User: The target is a GCN5-like N-acetyltransferase from Halobacteriales.

Target sequence: MDVRFRDATQADVDRLCEVNRAAIEAVGNEQYNERQISAWKSGVDASLYPIGDAETHFLVAETDEHVIGFGWMKPEADEYFTVDVHGEITGMYVHPSAAGKGIGTRLLDKLERFAREASVDSLGLWASLNAVPFYKKCGYKTVTEQTLEYDDGTEVPVEEMKRMLD

Starting nanobody: QVQLVESGGGMVQPGGSLRLSCAASGFTFSFYPMSWVRRAPGKGPEWVSLISRTGTNTLYADSVKGRFTISRDNAKNTLYLQMNSLKPEDTALYYCARLNESFGSFDYWGQGTQVTVSS

The two are predicted to dock like this:
């Protein structure tokens, strides 16, 4: 599978939603129940993606056929982290058809490179529970549990994680 | 610091109108879709409406369609909810909320403004 990485454009947004929903659907019911998966999937909307924001590095992974993964980094973290972090990995999703092929690692490596180029010395993120082992392998450490709240009152646990960059 | 401050609530008779405002600060308002959410006494949150970052797309709960209009003024960092044809069932504390970019959940809330509809 030949994969290229590029900046996202507004033309990508419908496909980004497809990848996002498919990745959520593939999580299954080991860490989350059906109501939690449904709430998380229902939250996917094209208006969420900060494409064109000058402060955001928004990257896609694509084959000759279509986008199969994406993620973005902000060099200035939002206030929802409980510990001091400089920047953040705000989101990262890989289509299940490309799972297990190192795409997530390659996306994260490139986003971390952007962070280093912006003189960011630490990154925070909120990880879905299924992704925690992946981020631990990439050098992230658990800080605390956080809770997502959806419009129907559904609560979805995630982990706040942090990495110091070298 | 992210802050959302609601205002414009009050007491009104059935059939009346109110306009709620939400002043946003501490983030780039025009980059985020926003929602109104309400909580009636003793009940959990009920989503009311959503507006896209540019204001070009809007969504409403079935219970308020045709009566409520969400809007935003990105130059003034302000979100609005025009509420017409108010019913006793609309009595609630109304919050504006910022959506999380990654998960589509709510990550910041205001303190709320009370709307009371009674004869």
């Amino acid at each position: 599978m030949d994969v290229r990485f590029r900046d996202a454009t507004q033309a990508d947004v419908d496909r980004l939603c497809e990848v996002n929903r498919a990745a959520i659907e593939a999580v299954g019911n080991e860490q989350y129940n059906e109501r939690q998966i449904s709430a998380w999937k229902s939250g996917v909307d094209a208006s969420l993606y900060p494409i064109g924001d000058a402060e955001t590095h928004f990257l896609v992974a694509e084959t000759d056929e279509h986008v199969i993964g994406f993620g973005w980094m902000k060099p200035e973290a939002d206030e929802y982290f409980t510990v001091d972090v400089h920047g953040e990995i705000t989101g990262m999703y890989v289509h299940p058809s490309a799972a297990g092929k190192g795409i997530g690692t390659r996306l994260l490596d490139k986003l971390e490179r952007f962070a280093r180029e912006a003189s960011v010395d630490s990154l925070g993120l909120w990880a879905s529970l299924n992704a925690v082992p992946f981020y631990k392998k990439c050098g992230y450490k658990t800080v605390t549990e956080q809770t997502l709240e959806y419009d129907d009152g559904t609560e979805v646990p995630v982990e706040e994680m942090k990495r110091m960059l070298d | 610091q992210v802050q959302l401050v609601e205002s414009g609530g009050g007491m009104v008779q059935p059939g009346g109108s109110l306009r709620l405002s939400c002043a946003a600060s501490g983030f780039t308002f025009s980059f985020y879709p926003m929602s109104w959410v309400r909580r009636a006494p003793g009940k959990g949150p009920e989503w009311v409406s959503l507006i896209s970052r540019t204001g070009t797309n809007t969504l409403y709960a079935d219970s308020v369609k045709g009566r409520f209009t969400i809007s935003r003024d990105n130059a003034k960092n302000t979100l609005y909810l025009q509420m017409n044809s108010l019913k006793p069932e609309d009595t609630a504390l109304y919050y504006c909320a910022r959506l999380n970019e990654s998960f589509g959940s709510f990550d910041y809330w205001g303190q709320g403004t009370q709307v009371t509809v009674s004869s």

All structures and binding outcomes here are computed predictions rather than measurements.

With residues numbered sequentially along each chain, what does L99->I in the binder's CDR3 do?

Reply: It gives a predicted gain and becomes the current lead. Both side chains rest against target L48, so isoleucine may simply fit that hydrophobic spot better. Nearby, target E149 trades a salt bridge with binder R39 for a hydrogen bond with binder W109.

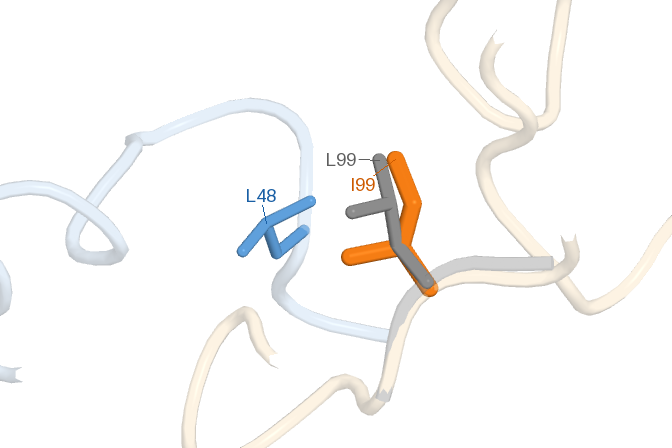
L99->I beside target L48, with the old side chain gray, the new one orange and target residues blue. Here and below, any dashes link polar atoms that lie close in one sampled model; the text follows the consensus of the predictions, so the two can differ.

User: What about Y108->N, at the end of CDR3?

Reply: That is a predicted loss. Tyrosine lies against target Y80 and hydrogen-bonds to its backbone and to target D78. Asparagine, probably too short, holds no lasting contact. Target E79 also switches partners, from binder Q1 and V2 to T28 and Y32.

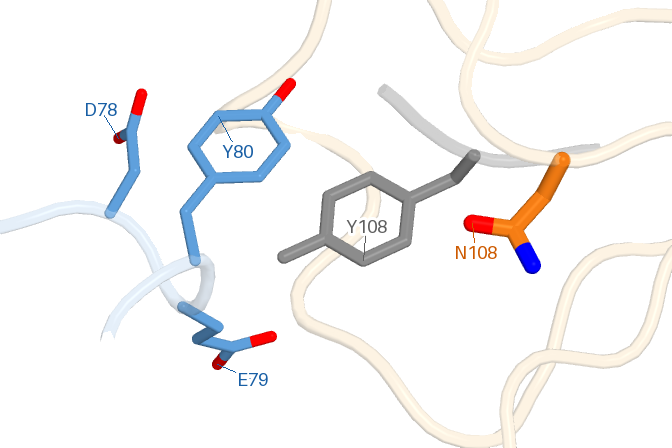
Y108->N with target D78, E79 and Y80.

User: And S102->E, in the middle of the loop?

Reply: A large predicted loss follows. Serine nestles against target W72 and hydrogen-bonds to target Y93 and the T90 backbone. With glutamate, the binder docks differently and this residue meets target P133. The original niche likely cannot take a longer, charged side chain.

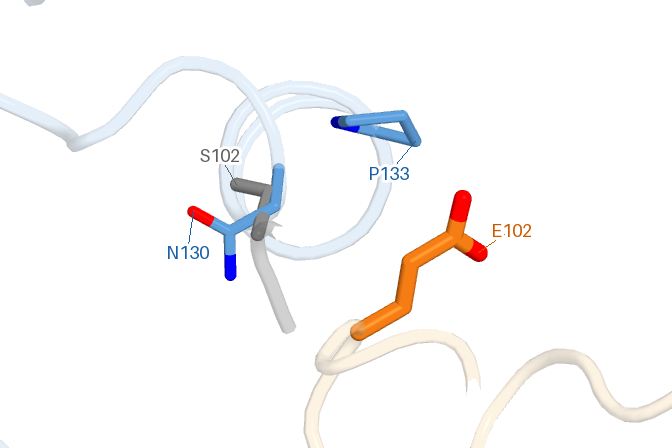
S102->E with target N130 and P133, the old binder overlaid on the new pose.

User: How does S105->R in CDR3 fare?

Reply: This mutant shows a large predicted loss. Serine sits against target L148 and Y150, whereas the arginine mutant cannot be placed reliably. Crowding is a plausible cause, but there are no dependable new contacts to confirm it.

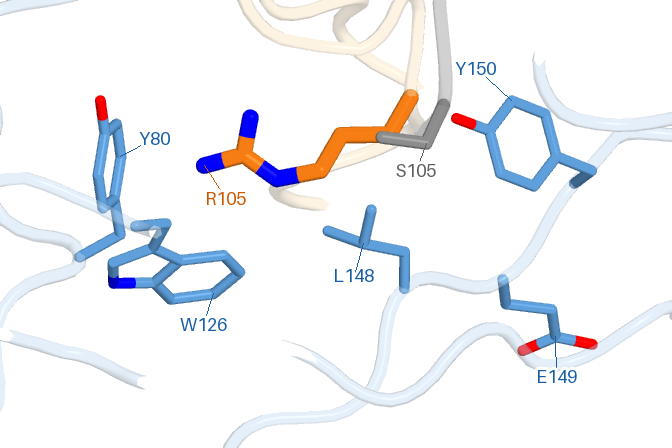
S105->R with target Y80, W126, L148, E149 and Y150.

User: What happens with R98->L, at the base of CDR3?

Reply: The predicted loss is large. Arginine forms a salt bridge with target D78, which neutral leucine cannot replace. Leucine finds no stable partner and the binding pose changes, suggesting that the charge pair helps anchor the loop.

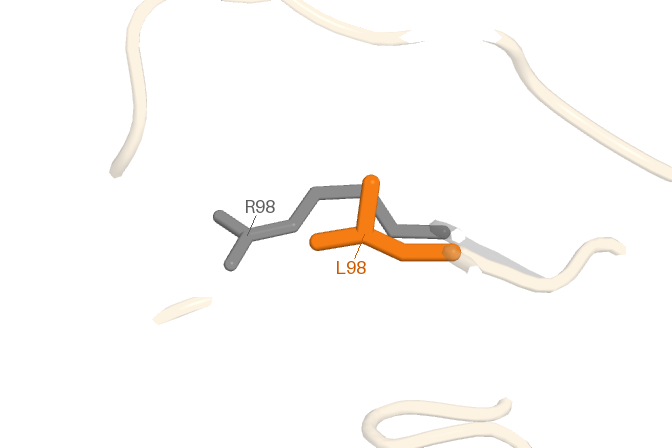
R98->L, the old binder overlaid on the new pose, with no target residue near enough to draw.

User: What does E101->D in CDR3 do?

Reply: It brings a large predicted loss despite keeping the charge. Glutamate touches target P50, hydrogen-bonds to W72 and forms a salt bridge with K74. Aspartate is one carbon shorter and may not reach those partners together. It ends up against target N130 in another pose.

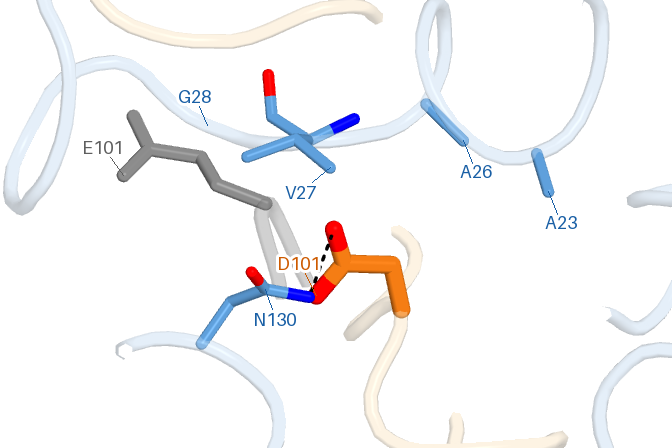
E101->D with target A23, A26, V27, G28 and N130, the old binder overlaid on the new pose.

User: How about S105->D?

Reply: Here too the result is a large predicted loss. The binder relocates, and in place of serine's contacts with target L148 and Y150, aspartate only grazes target G100. A charge may be costly beside those largely nonpolar side chains, though size could matter too.

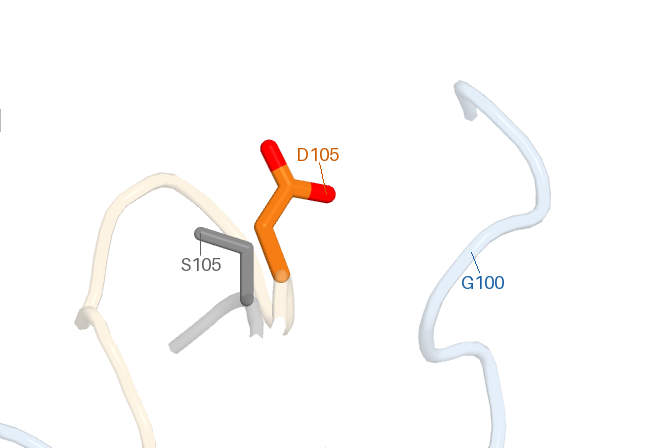
S105->D with target G100, the old binder overlaid on the new pose.

User: And F103->L in CDR3?

Reply: That change produces a large predicted loss. The phenylalanine ring lies among target W40, W126, L148 and V158, while its backbone hydrogen-bonds to Y150. Leucine yields no trustworthy arrangement. It is still hydrophobic, but this aromatic-rich pocket seems to need a broad, flat ring.

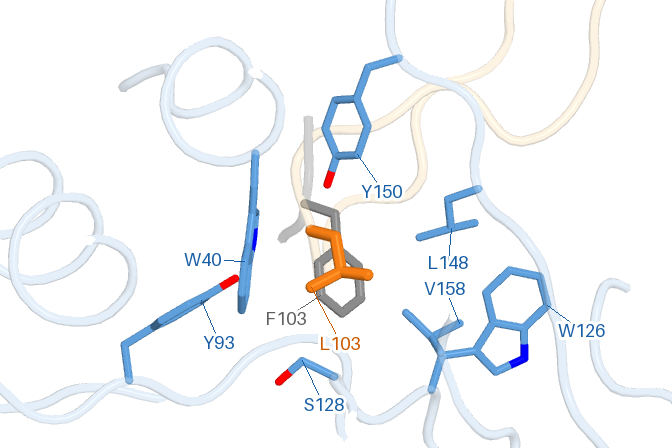
F103->L with target W40, Y93, W126, L148, Y150 and V158.

User: What about its neighbor, G104->A?

Reply: One added methyl group means a large predicted loss. Glycine just brushes target G43, L48 and Y150, and with alanine the binder's placement becomes uncertain. Such light contacts explain little; the loop may need glycine's small size or backbone freedom.

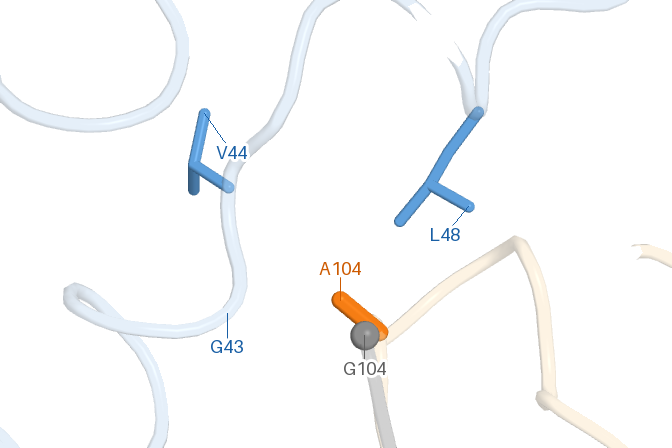
G104->A with target G43, V44 and L48.

User: How does N100->E in CDR3 compare with the current lead?

Reply: It comes out as a large predicted loss. Asparagine only skims target L48 and Y80, and glutamate has no consistent contact in the altered pose. The contacts leave this unexplained, although extra negative charge may be unwelcome at so acidic a site.

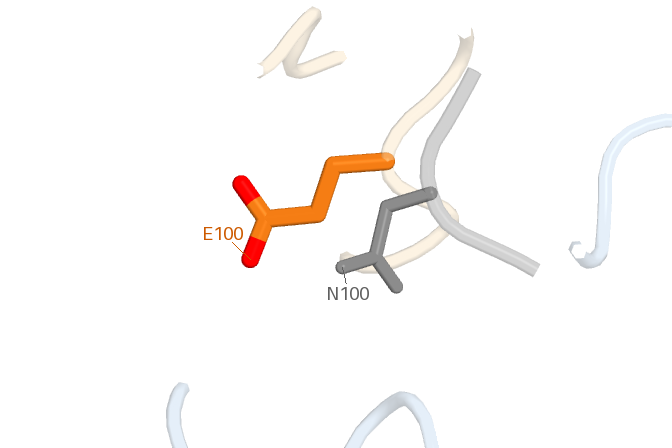
N100->E, the old binder overlaid on the new pose, with no target residue near enough to draw.

User: What does S105->M give?

Reply: Another large predicted loss. Methionine might seem suited to serine's neighbors, target L148 and Y150, yet no convincing docking emerges. Since positive, negative and neutral replacements all fare poorly, their greater size is the likeliest shared problem.

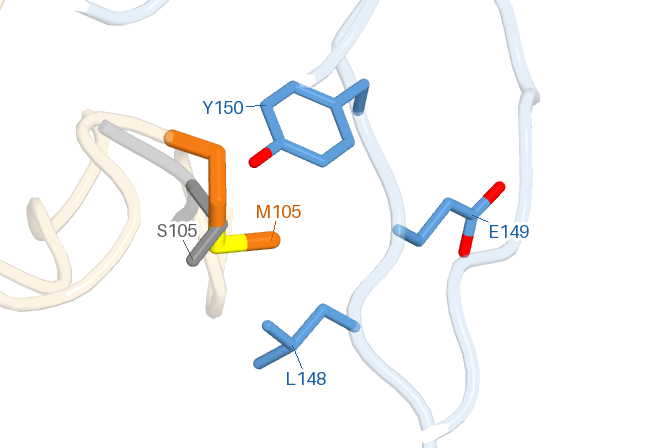
S105->M with target L148, E149 and Y150.

User: And G104->N?

Reply: The mutant takes a large predicted loss. Where glycine makes only glancing contact, asparagine presses against target G43 and L48 and hydrogen-bonds to the G43 backbone. Binder Y32, L50 and N57 gain contacts too, but binder Q1 and V2 lose their hydrogen bonds to target E79, and Y32 loses its bond to target K74. As with alanine, a side chain here may strain the loop.

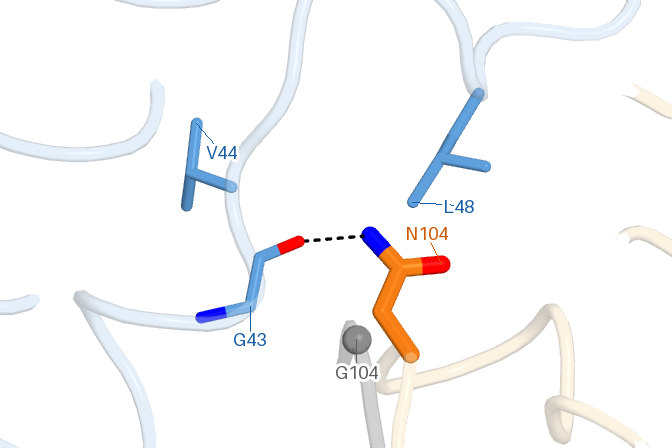
G104->N with target G43, V44 and L48.

User: What happens with F106->I in CDR3?

Reply: This is a predicted gain, so the current lead now carries L99->I + F106->I. Isoleucine keeps the backbone-to-backbone hydrogen bond with target E149 and the contact with D151, but gives up Y150. Binder P45 picks up target D152, while binder Y108 stops leaning on target Y80 and binder Y32 loses its bond to target K74. These contacts do not readily explain the gain. A beta-branched residue may favor the extended backbone that pairs with E149.

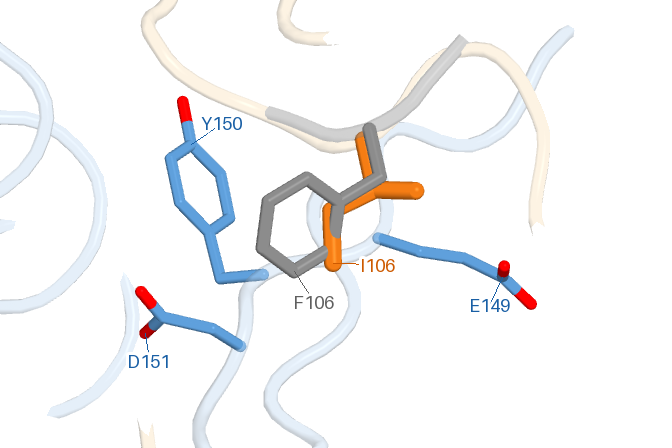
F106->I with target E149, Y150 and D151.

User: How about Y32->H, in CDR1?

Reply: A predicted gain results, and the change joins the current lead. Tyrosine hydrogen-bonds to target D78, which histidine hardly reaches. Elsewhere, binder R98 adds a salt bridge with target E79, binder E101 settles against target W72, and binder N57 meets target S47. The smaller ring may help indirectly, by giving other residues room to engage.

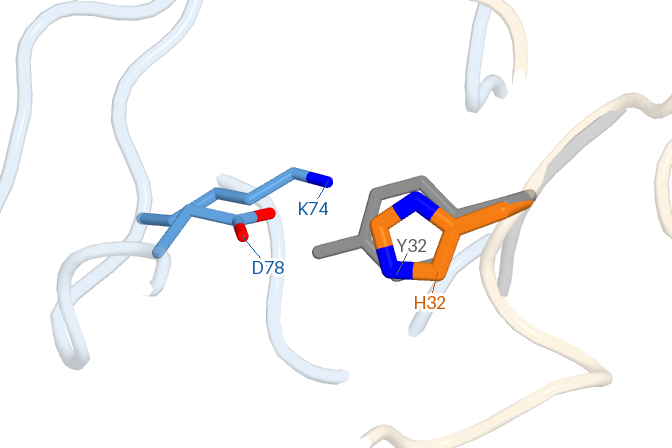
Y32->H with target K74 and D78.

User: What does S105->R do on this lead?

Reply: It is again a large predicted loss. Arginine lies against target W126 and L148, in place of serine's L148 and Y150. Binder F103 gains contact with target V158, but binder L50, R53 and N57 lose theirs with target L48, P50 and S47, respectively. Accommodating the bulk may tilt CDR2 away.

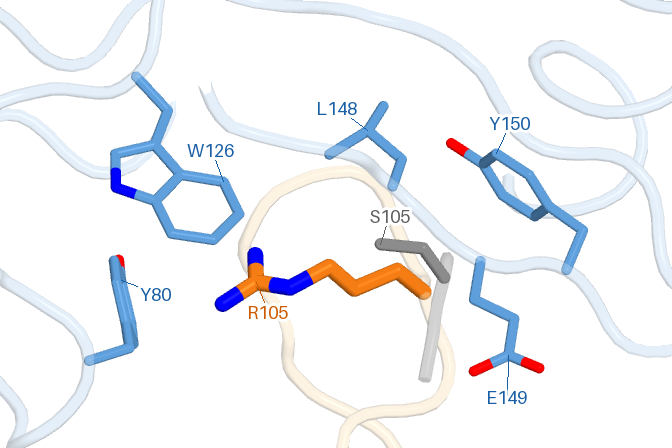
S105->R with target Y80, W126, L148, E149 and Y150.

User: Which design ranks highest overall?

Reply: The mutant with L99->I + F106->I + Y32->H, a large predicted gain over the start, with a confidently modelled interface.

Its sequence: QVQLVESGGGMVQPGGSLRLSCAASGFTFSFHPMSWVRRAPGKGPEWVSLISRTGTNTLYADSVKGRFTISRDNAKNTLYLQMNSLKPEDTALYYCARINESFGSIDYWGQGTQVTVSS

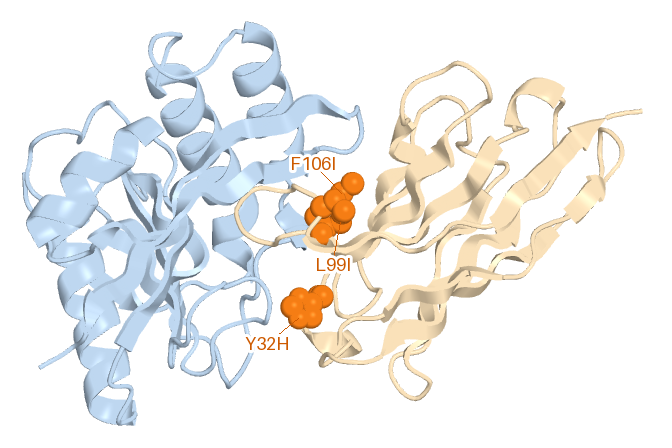
The whole complex, target pale blue and binder pale orange, with binder H32, I99 and I106 as orange spheres.

User: What does this target want from a binder?

Reply: The predictions favor an interface carried by a closely fitted CDR3. Binder F103 supplies an aromatic ring for target W40, W126 and L148. Binder R98 offers positive charge to target D78 and E79, and binder E101 provides an acid long enough to reach target K74. Around them, small residues are preferred: a hydrogen-bonding serine at 102, glycine at 104 and serine at 105.

Isoleucine is favored at binder 99, against target L48, and at 106, where the backbone pairs with target E149. Histidine ranks above tyrosine at binder 32, while tyrosine ranks above asparagine at 108.

The predictions argue against enlarging binder 102, 104 or 105, shortening E101, replacing R98 or F103 with leucine, or putting glutamate at 100. As G104->N shows, new contacts alone do not ensure stronger predicted binding.